# Reading a minibinder's interface with haloacid dehalogenase

The surface this minibinder covers on a haloacid dehalogenase from Chloroflexales combines a largely nonpolar helix face, a neighboring strand and loops bearing charged side chains.

Target sequence: MAISSYTAVLFDLDGTLTDPYTGISRTFLHTLSTLGQPLPDEATLRAWIGPPLHHTFRDHLNDEALAAEAVRVYRERYARLGMYENQVYPGIPELLTRLRSAGVTLYVATSKLIGPAQGILDHFALSPFFQGVVGATPDERLSTKSEVIAAVLTMLNPAARSNCVLVGDTTYDIEGARACNIPCIAVSYGYGTLSDLQAAQPLAIAHSVEELGSFLFDTPPTL

Starting three-helix binder: MTPTEFFVSIFRDKTTKKQIEIVERIIEMLEQQIANGDEGKAAVNRINLKDLQEILAYLERKLAQ

Folding the sequences together gives this model.
Amino acid sequence: MAISSYTAVLFDLDGTLTDPYTGISRTFLHTLSTLGQPLPDEATLRAWIGPPLHHTFRDHLNDEALAAEAVRVYRERYARLGMYENQVYPGIPELLTRLRSAGVTLYVATSKLIGPAQGILDHFALSPFFQGVVGATPDERLSTKSEVIAAVLTMLNPAARSNCVLVGDTTYDIEGARACNIPCIAVSYGYGTLSDLQAAQPLAIAHSVEELGSFLFDTPPTL
Amino acid sequence: MTPTEFFVSIFRDKTTKKQIEIVERIIEMLEQQIANGDEGKAAVNRINLKDLQEILAYLERKLAQ
């Protein structure tokens, strides 16, 4: 019988549970084309998976009014098409089933807008695994990774808070978890580069969903 | 540590006004998840909702001072 070392596990969505590249990249290209802006290369598009959407457009366009318009255009296509141009990483449903069977409480903590995040989880029948989902809000009352992680932590009892882990694929996940004083297991199969993940010093780096499972269940006894 | 003490500690770098905005949004998300979730999840979420409502009341009193 496998026994997890953690009472609770917090998961990022994009690049951790689901591979959103097709939907996100097409929606960014649509948005920038619609606004008459130059189209970015693939490396830039990949770097834009993870950060809050509004921060990405604000930083890229350096024009607050144009960035606000870009967010509107992006959200329309993403809600209609982009969120469904997506796929679950192989092994994720099996891993979530194992964690639930071991009595582990599961949450999603994502900087993605809560509406699409919930919709993606529903679309892939992943919602039943999770006690709750915290995502960003359109009005930015919740927007950063540390804010969404902290929000989940307020829903945990003290024992669970001291025995939980965040699983994510970018340095935003590692840094967000650190800001909240919880460990992070990074996955290298998503959108953070291995060198950036290593430099950010997560608890561990899992190179596959199978290895992630080993880290969540393979903790040496301390006594 | 009480739920209120924990919330104030983890969001200590935010103003009381920002803390109120955050807790209000968490309450909204939780209300939606209670309305849409199965009864097992909803029961746990109602306990969390009660704690969050107490946190909000505390913060509103703090802001009024």
């Amino acid at each position: 019988m496998a026994i997890s070392s953690y009472t609770a596990v917090l998961f990022d969505l994009d690049g951790t549970l689901t591979d959103p590249y097709t939907g996100i990249s097409r929606t960014f290209l649509h948005t920038l084309s619609t606004l008459g802006q130059p189209l970015p290369d693939e490396a830039t598009l990949r770097a834009w998976i993870g950060p809050p959407l509004h921060h990405t457009f604000r930083d890229h366009l350096n024009d607050e009014a144009l960035a606000a318009e870009a967010v509107r255009v992006y959200r329309e296509r993403y809600a209609r098409l982009g969120m469904y141009e997506n796929q679950v990483y192989p092994g994720i449903p099996e891993l979530l089933t194992r964690l639930r069977s071991a009595g582990v409480t599961l949450y999603v903590a994502t900087s993605k807008l809560i509406g699409p995040a919930q919709g993606i989880l529903d679309h892939f029948a992943l919602s039943p695994f999770f006690q709750g989902v915290v995502g960003a809000t359109p009005d930015e009352r919740l927007s950063t990774k540390s804010e969404v992680i902290a929000a989940v932590l307020t829903m945990l009892n003290p024992a669970a808070r001291s025995n939980c882990v965040l699983v994510g694929d970018t340095t935003y996940d590692i840094e967000g978890a650190r800001a909240c004083n919880i460990p992070c297991i990074a996955v290298s199969y998503g959108y953070g580069t291995l060198s950036d993940l290593q430099a950010a010093q997560p608890l561990a780096i899992a190179h596959s969903v199978e290895e992630l499972g080993s880290f969540l269940f393979d903790t040496p006894p301390t006594l | 540590m009480t739920p209120t003490e924990f919330f104030v500690s983890i969001f200590r770098d935010k103003t009381t006004k920002k803390q109120i905005e955050i807790v209000e949004r968490i309450i909204e998300m939780l209300e939606q998840q209670i309305a849409n979730g199965d009864e097992g999840k909803a029961a746990v979420n109602r306990i969390n909702l009660k704690d969050l409502q107490e946190i909000l009341a505390y913060l509103e009193r703090k802001l009024a001072q």

Every structure and every effect on binding here is a computational prediction, not a measurement. Each mutant is built on and compared with the reference, the best design so far. Residues numbered above 100 are the target's; the rest are the binder's.

## Phe11 to Lys, Asn45 to Thr

Phe11 rests on the target's Glu147 and Ala150, while Asn45 hydrogen-bonds to Gln131. How do these mutations affect binding?

Result: Very negatively, the prediction says. No reliable binding arrangement emerges. Losing either the ring or the hydrogen bond could be responsible.

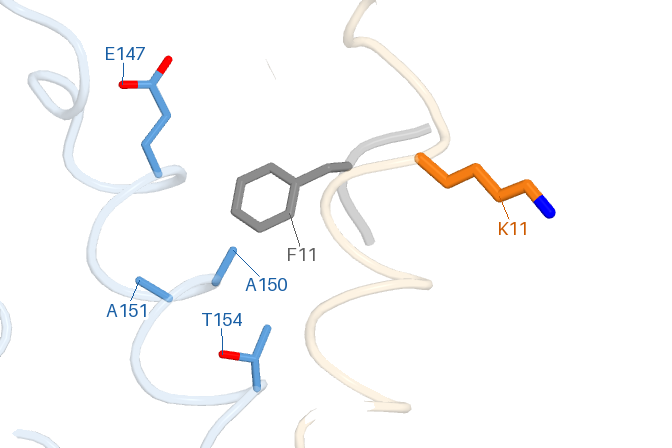
Phe11 to Lys is overlaid on the reference near Glu147 and Ala150, with the old side chain gray, the new orange and target residues blue. Dashes in these pictures mark polar contacts in a single prediction; only those that persist from model to model count as bonds in the text.

## Phe6 to Asp, Phe11 to Val

Phe6 lies against Leu153, Thr154 and Arg161, and Phe11 against Glu147 and Ala150. Does replacing both give the target a stronger partner?

Result: No, a far weaker one is predicted. The binder cannot be placed confidently, plausibly because a charged group and a small side chain cannot replace two rings.

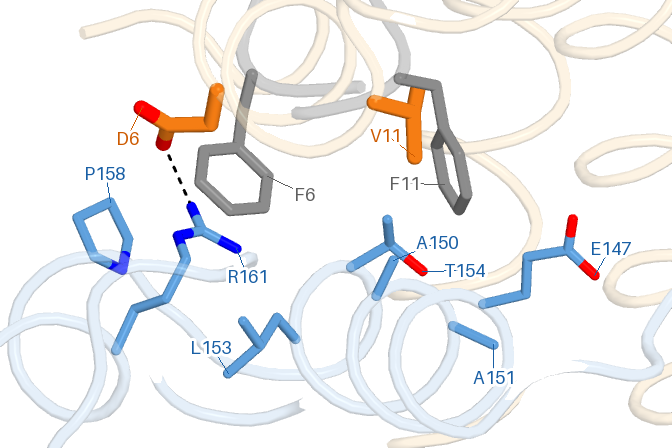
Phe6 to Asp and Phe11 to Val appear beside Glu147, Ala150, Leu153 and Thr154.

## Ile26 to Leu, Leu30 to Phe

In the second helix, Ile26 touches Ala151 and Leu30 touches Met155. Gain, loss or no change?

Result: A predicted gain, and this mutant becomes the reference. Both positions keep their partners and reach Val134, and Leu26 adds Leu142. Fuller nonpolar packing probably helps, though the mutations share the credit.

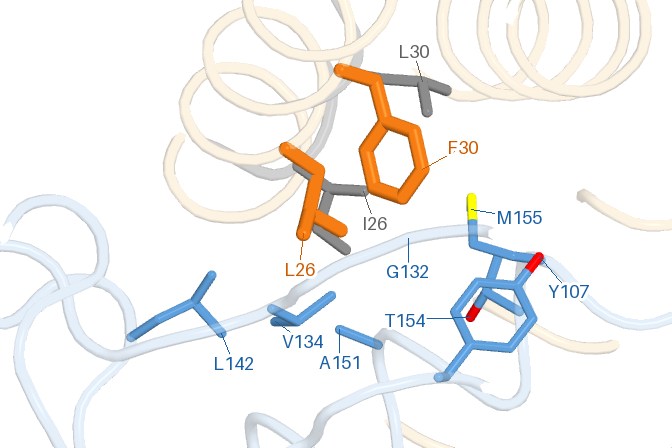
Ile26 to Leu and Leu30 to Phe appear with Val134, Leu142, Ala151 and Met155.

## Met1 to Tyr, Met29 to Lys

Met1 only grazes Pro158 and Arg161, whereas Met29 sits on Ile114 and Val134. What is the impact on binding?

Result: Strongly negative, by computation, with no dependable fit. Placing lysine's charge against two hydrophobic residues is the likelier cause.

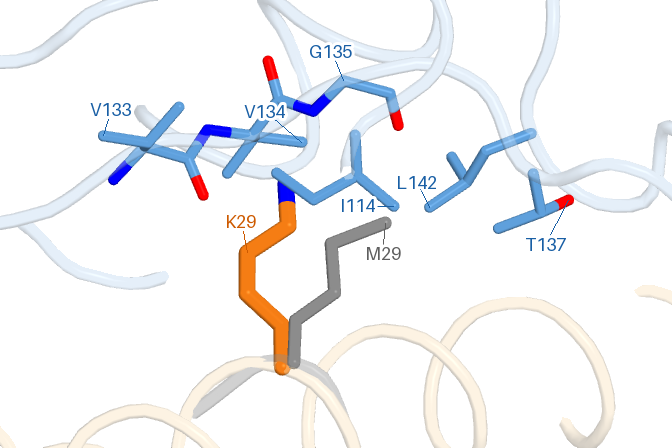
Met29 to Lys is overlaid on the reference near Ile114 and Val134.

## Lys41 to Asp, Val44 to Thr

In the third helix, Lys41 hydrogen-bonds to the backbone of Ser127 and Phe130, and Val44 leans on Gln131. Is this mutant a stronger partner?

Result: No, it is expected to be much weaker. Its placement is uncertain, perhaps because aspartate cannot donate lysine's hydrogen bonds.

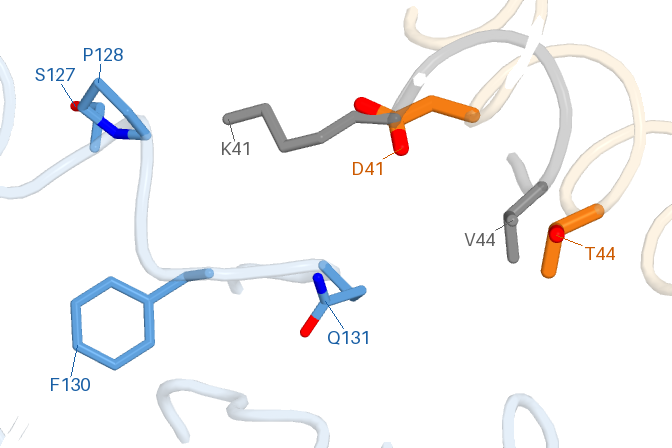
Lys41 to Asp and Val44 to Thr appear beside Ser127, Phe130 and Gln131.

## Glu31 to Lys, Gln33 to Met

Glu31 has no lasting target contact, while Gln33 hydrogen-bonds to the backbone of Val133. Does binding gain, lose or hold?

Result: A large predicted loss, leaving no trustworthy complex. Methionine lacks glutamine's amide, a plausible cause, although the charge reversal may contribute.

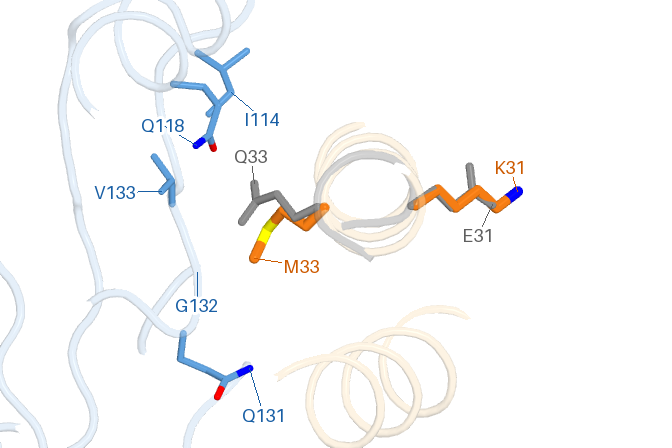
Glu31 to Lys and Gln33 to Met are overlaid on the reference near Gly132 and Val133.

## Phe30 to Lys, Asn48 to Thr

Phe30 covers Val134 and Met155, and Asn48 also meets Met155. How would you describe the effect of replacing them?

Result: Most likely negligible for modelled binding, so the reference stays. Lys30 retains Met155, while Thr48 loses steady contact. The binder shifts, bringing Leu26 and Met29 onto Met155, which may compensate.

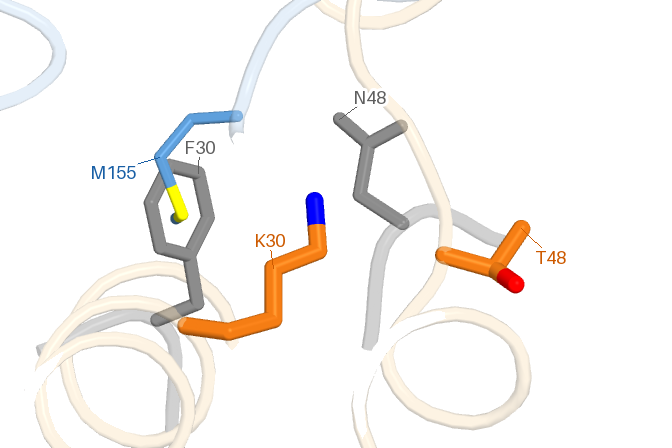
Phe30 to Lys and Asn48 to Thr appear near Met155, with the reference overlaid on the mutant's position.

## Ile10 to Phe, Arg12 to Ser

Ile10 contacts Ala150, Leu153 and Cys180; Arg12, in a loop, has no regular target partner. Does the target get a stronger binder?

Result: Yes, a stronger one is predicted, and it becomes the reference. Phe10 trades Leu153 for Ser146, Phe6 gains Ala150, and Ser12 remains unengaged. The ring may suit these small target residues, though its effect is not isolated.

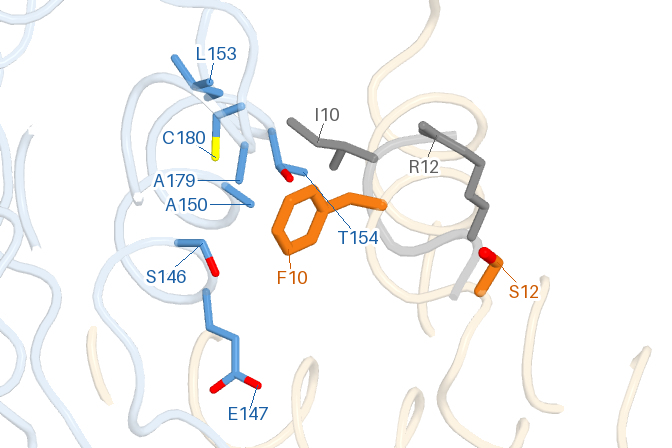
Ile10 to Phe and Arg12 to Ser appear with Ser146, Ala150 and Cys180.

## Arg25 to Ala, Leu52 to His

Arg25 touches Thr137 and forms a salt bridge with Asp139; Leu52 brushes Met155. Gain, loss or neither?

Result: A large computed loss. Ala25 meets Arg141 instead, His52 skims Thr154, and Lys14 loses its salt bridge to Glu147. This pair alone cannot tell us which mutation matters.

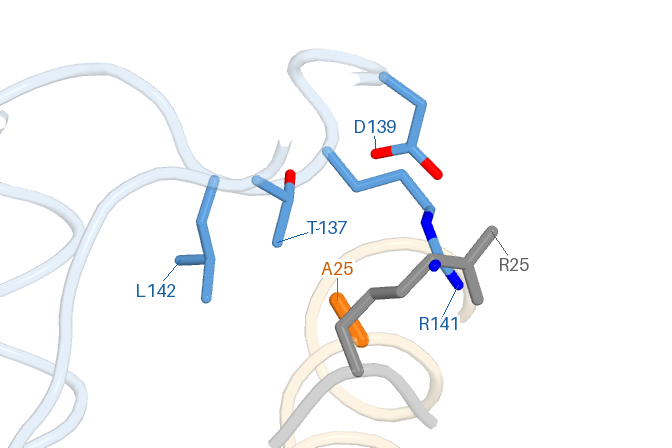
Arg25 to Ala appears with Thr137, Asp139 and Arg141.

## Arg25 to Ala, Phe30 to Leu

Arg25 pairs with Asp139, and Phe30 now spans Gly132, Val134 and Met155. What does shrinking both do to binding?

Result: Very little is predicted to change, and the reference stands. Ala25 touches Arg141, and Leu30 scarcely reaches Met155. A new salt bridge from Glu28 to Arg141 may offset the lost contacts.

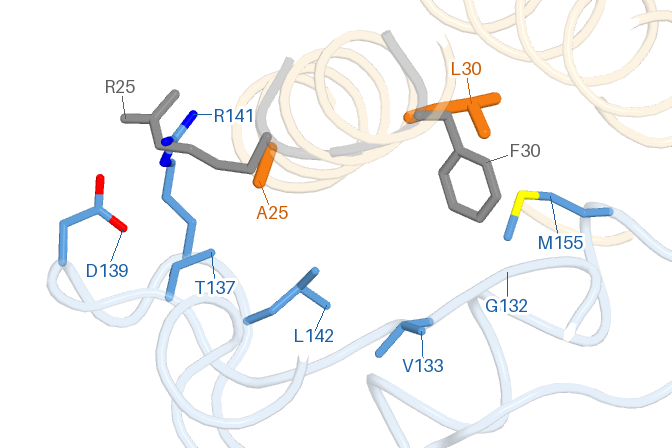
Arg25 to Ala and Phe30 to Leu appear with Asp139, Arg141 and Met155.

## Phe30 to Leu, Leu52 to His

Phe30 presses on Gly132, Val134 and Met155, while Leu52 just reaches Met155. Do these mutations make a stronger partner?

Result: No, a far weaker one, as modelled. Leu30 keeps Met155 and His52 hydrogen-bonds to Thr154, but Phe7 loses its contact with Thr154. Since Ala25 and Leu30 are tolerated together, yet each fares badly with His52, the histidine is the probable cause.

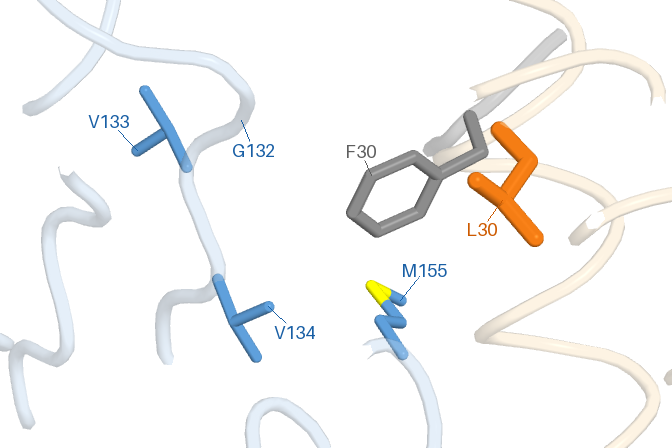
Phe30 to Leu appears beside Gly132, Val134 and Met155.

## Arg25 to Ala, Gln33 to Trp

Arg25 engages Thr137 and Asp139, and Gln33 bonds to the strand backbone at Val133. Should we expect gain, loss or no change?

Result: A steep predicted loss. Ala25 again meets Arg141, and Trp33 lies on Gly132 and Val133 without the hydrogen bond. As with methionine, nonpolar bulk seems a poor substitute for that bond.

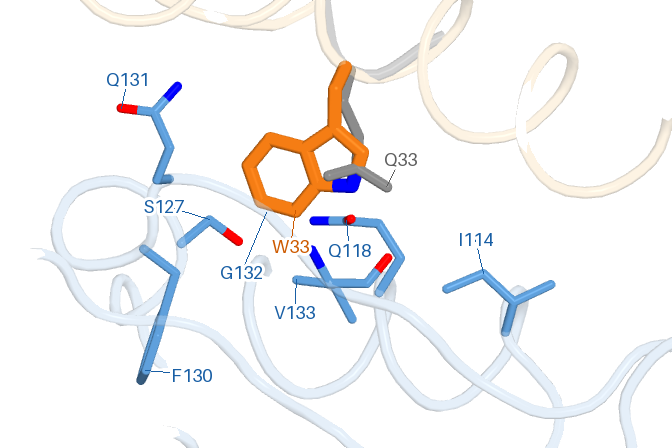
Gln33 to Trp appears with Ile114, Gly132 and Val133.

## Arg25 to Ala, Gln32 to Asp

Arg25 bridges to Asp139, whereas Gln32 makes no consistent target contact. How would you rate this mutant's binding?

Result: Essentially unchanged in the prediction, so neither mutation is kept. Asp32 stays unengaged, Ala25 touches Arg141, and Glu28 again pairs with Arg141. The Arg25 salt bridge appears replaceable.

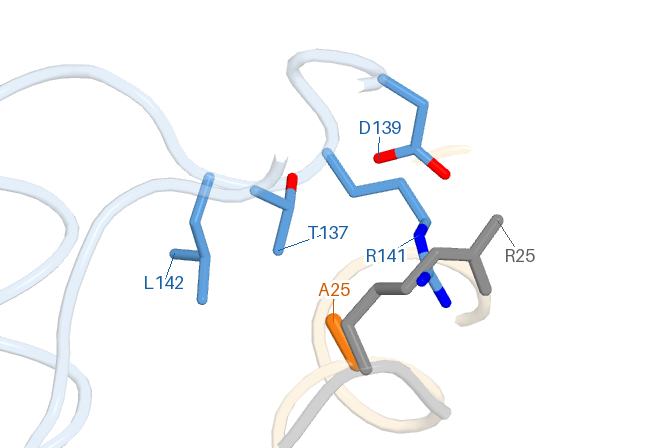
Arg25 to Ala appears beside Thr137, Asp139, Arg141 and Leu142.

## Leu26 to Trp, Lys41 to Met

Leu26 nestles against Leu142 and Ala151; Lys41 bonds to the backbone of Ser127 and Phe130. Would the target find this a stronger partner?

Result: No, computed binding is far weaker, with no convincing placement. Tryptophan may be too bulky, and methionine, like aspartate, cannot donate lysine's hydrogen bonds.

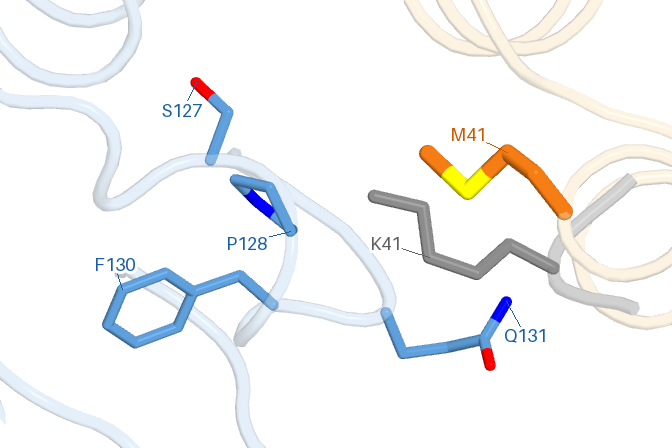
Lys41 to Met is overlaid on the reference near Ser127, Pro128 and Phe130.

## Phe11 to Leu, Glu21 to Ala

Phe11 covers Glu147 and Ala150, and Glu21 forms a salt bridge with Arg141. Is this a gain, a loss or a draw?

Result: A large predicted loss, with no reliable complex. All three mutants lacking Phe11 fare badly, suggesting that the ring matters, though each carries a second mutation.

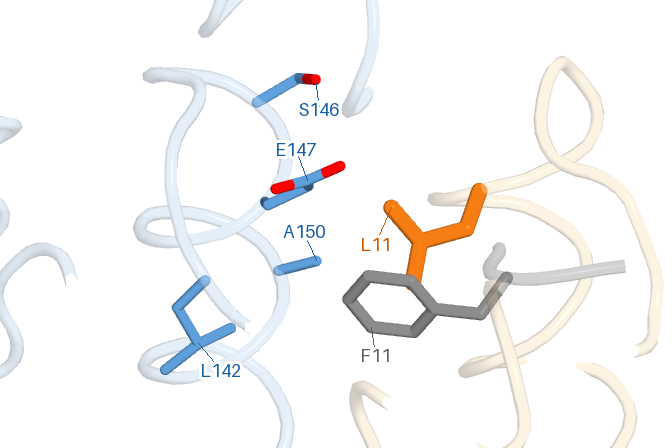
Phe11 to Leu appears with Leu142, Glu147 and Ala150.

## Phe6 to Trp, Ile55 to Val

Phe6 contacts Ala150, Leu153, Thr154 and Arg161; Ile55 lightly touches Thr154. What impact would you expect?

Result: A strongly negative one is predicted. Trp6 keeps all but Ala150, and Val55 has no steady target contact. These modest differences do not explain so large a drop.

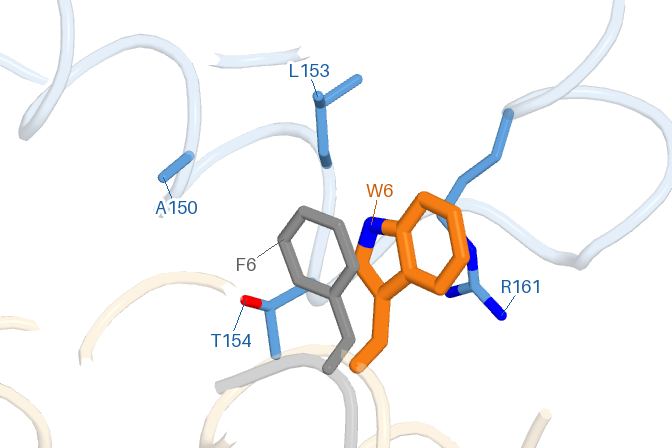
Phe6 to Trp appears with Ala150, Leu153, Thr154 and Arg161.

## What the target asks of a binder

The best design carries Ile26 to Leu, Leu30 to Phe, Ile10 to Phe and Arg12 to Ser, and is predicted to bind far better than the start.

Its sequence: MTPTEFFVSFFSDKTTKKQIEIVERLIEMFEQQIANGDEGKAAVNRINLKDLQEILAYLERKLAQ

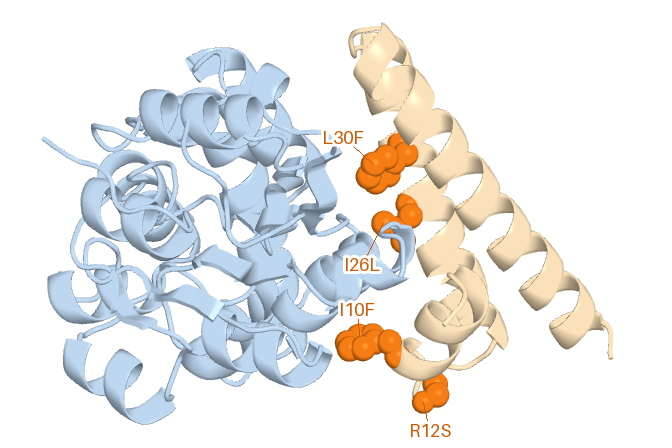
The whole complex shows the target in pale blue and the binder in pale orange, with side chains that differ from the start as orange spheres.

The predictions favor phenylalanines at binder positions 6, 10 and 11 against the target helix around Ala150, and medium-sized hydrophobic side chains at 26 and 29, over Leu142, Ala151, Ile114 and Val134. They also favor hydrogen bonds to the target's backbone from Gln33 and Lys41. Because the mutations come in pairs, these assignments remain inferences.

Positions 25 and 30 look more forgiving, with 25 accepting alanine and 30 accepting leucine or lysine. The predictions argue against charge at 6, 11 or 29, tryptophan at 6, 26 or 33, histidine at 52, and giving up the backbone hydrogen bonds at 33 and 41.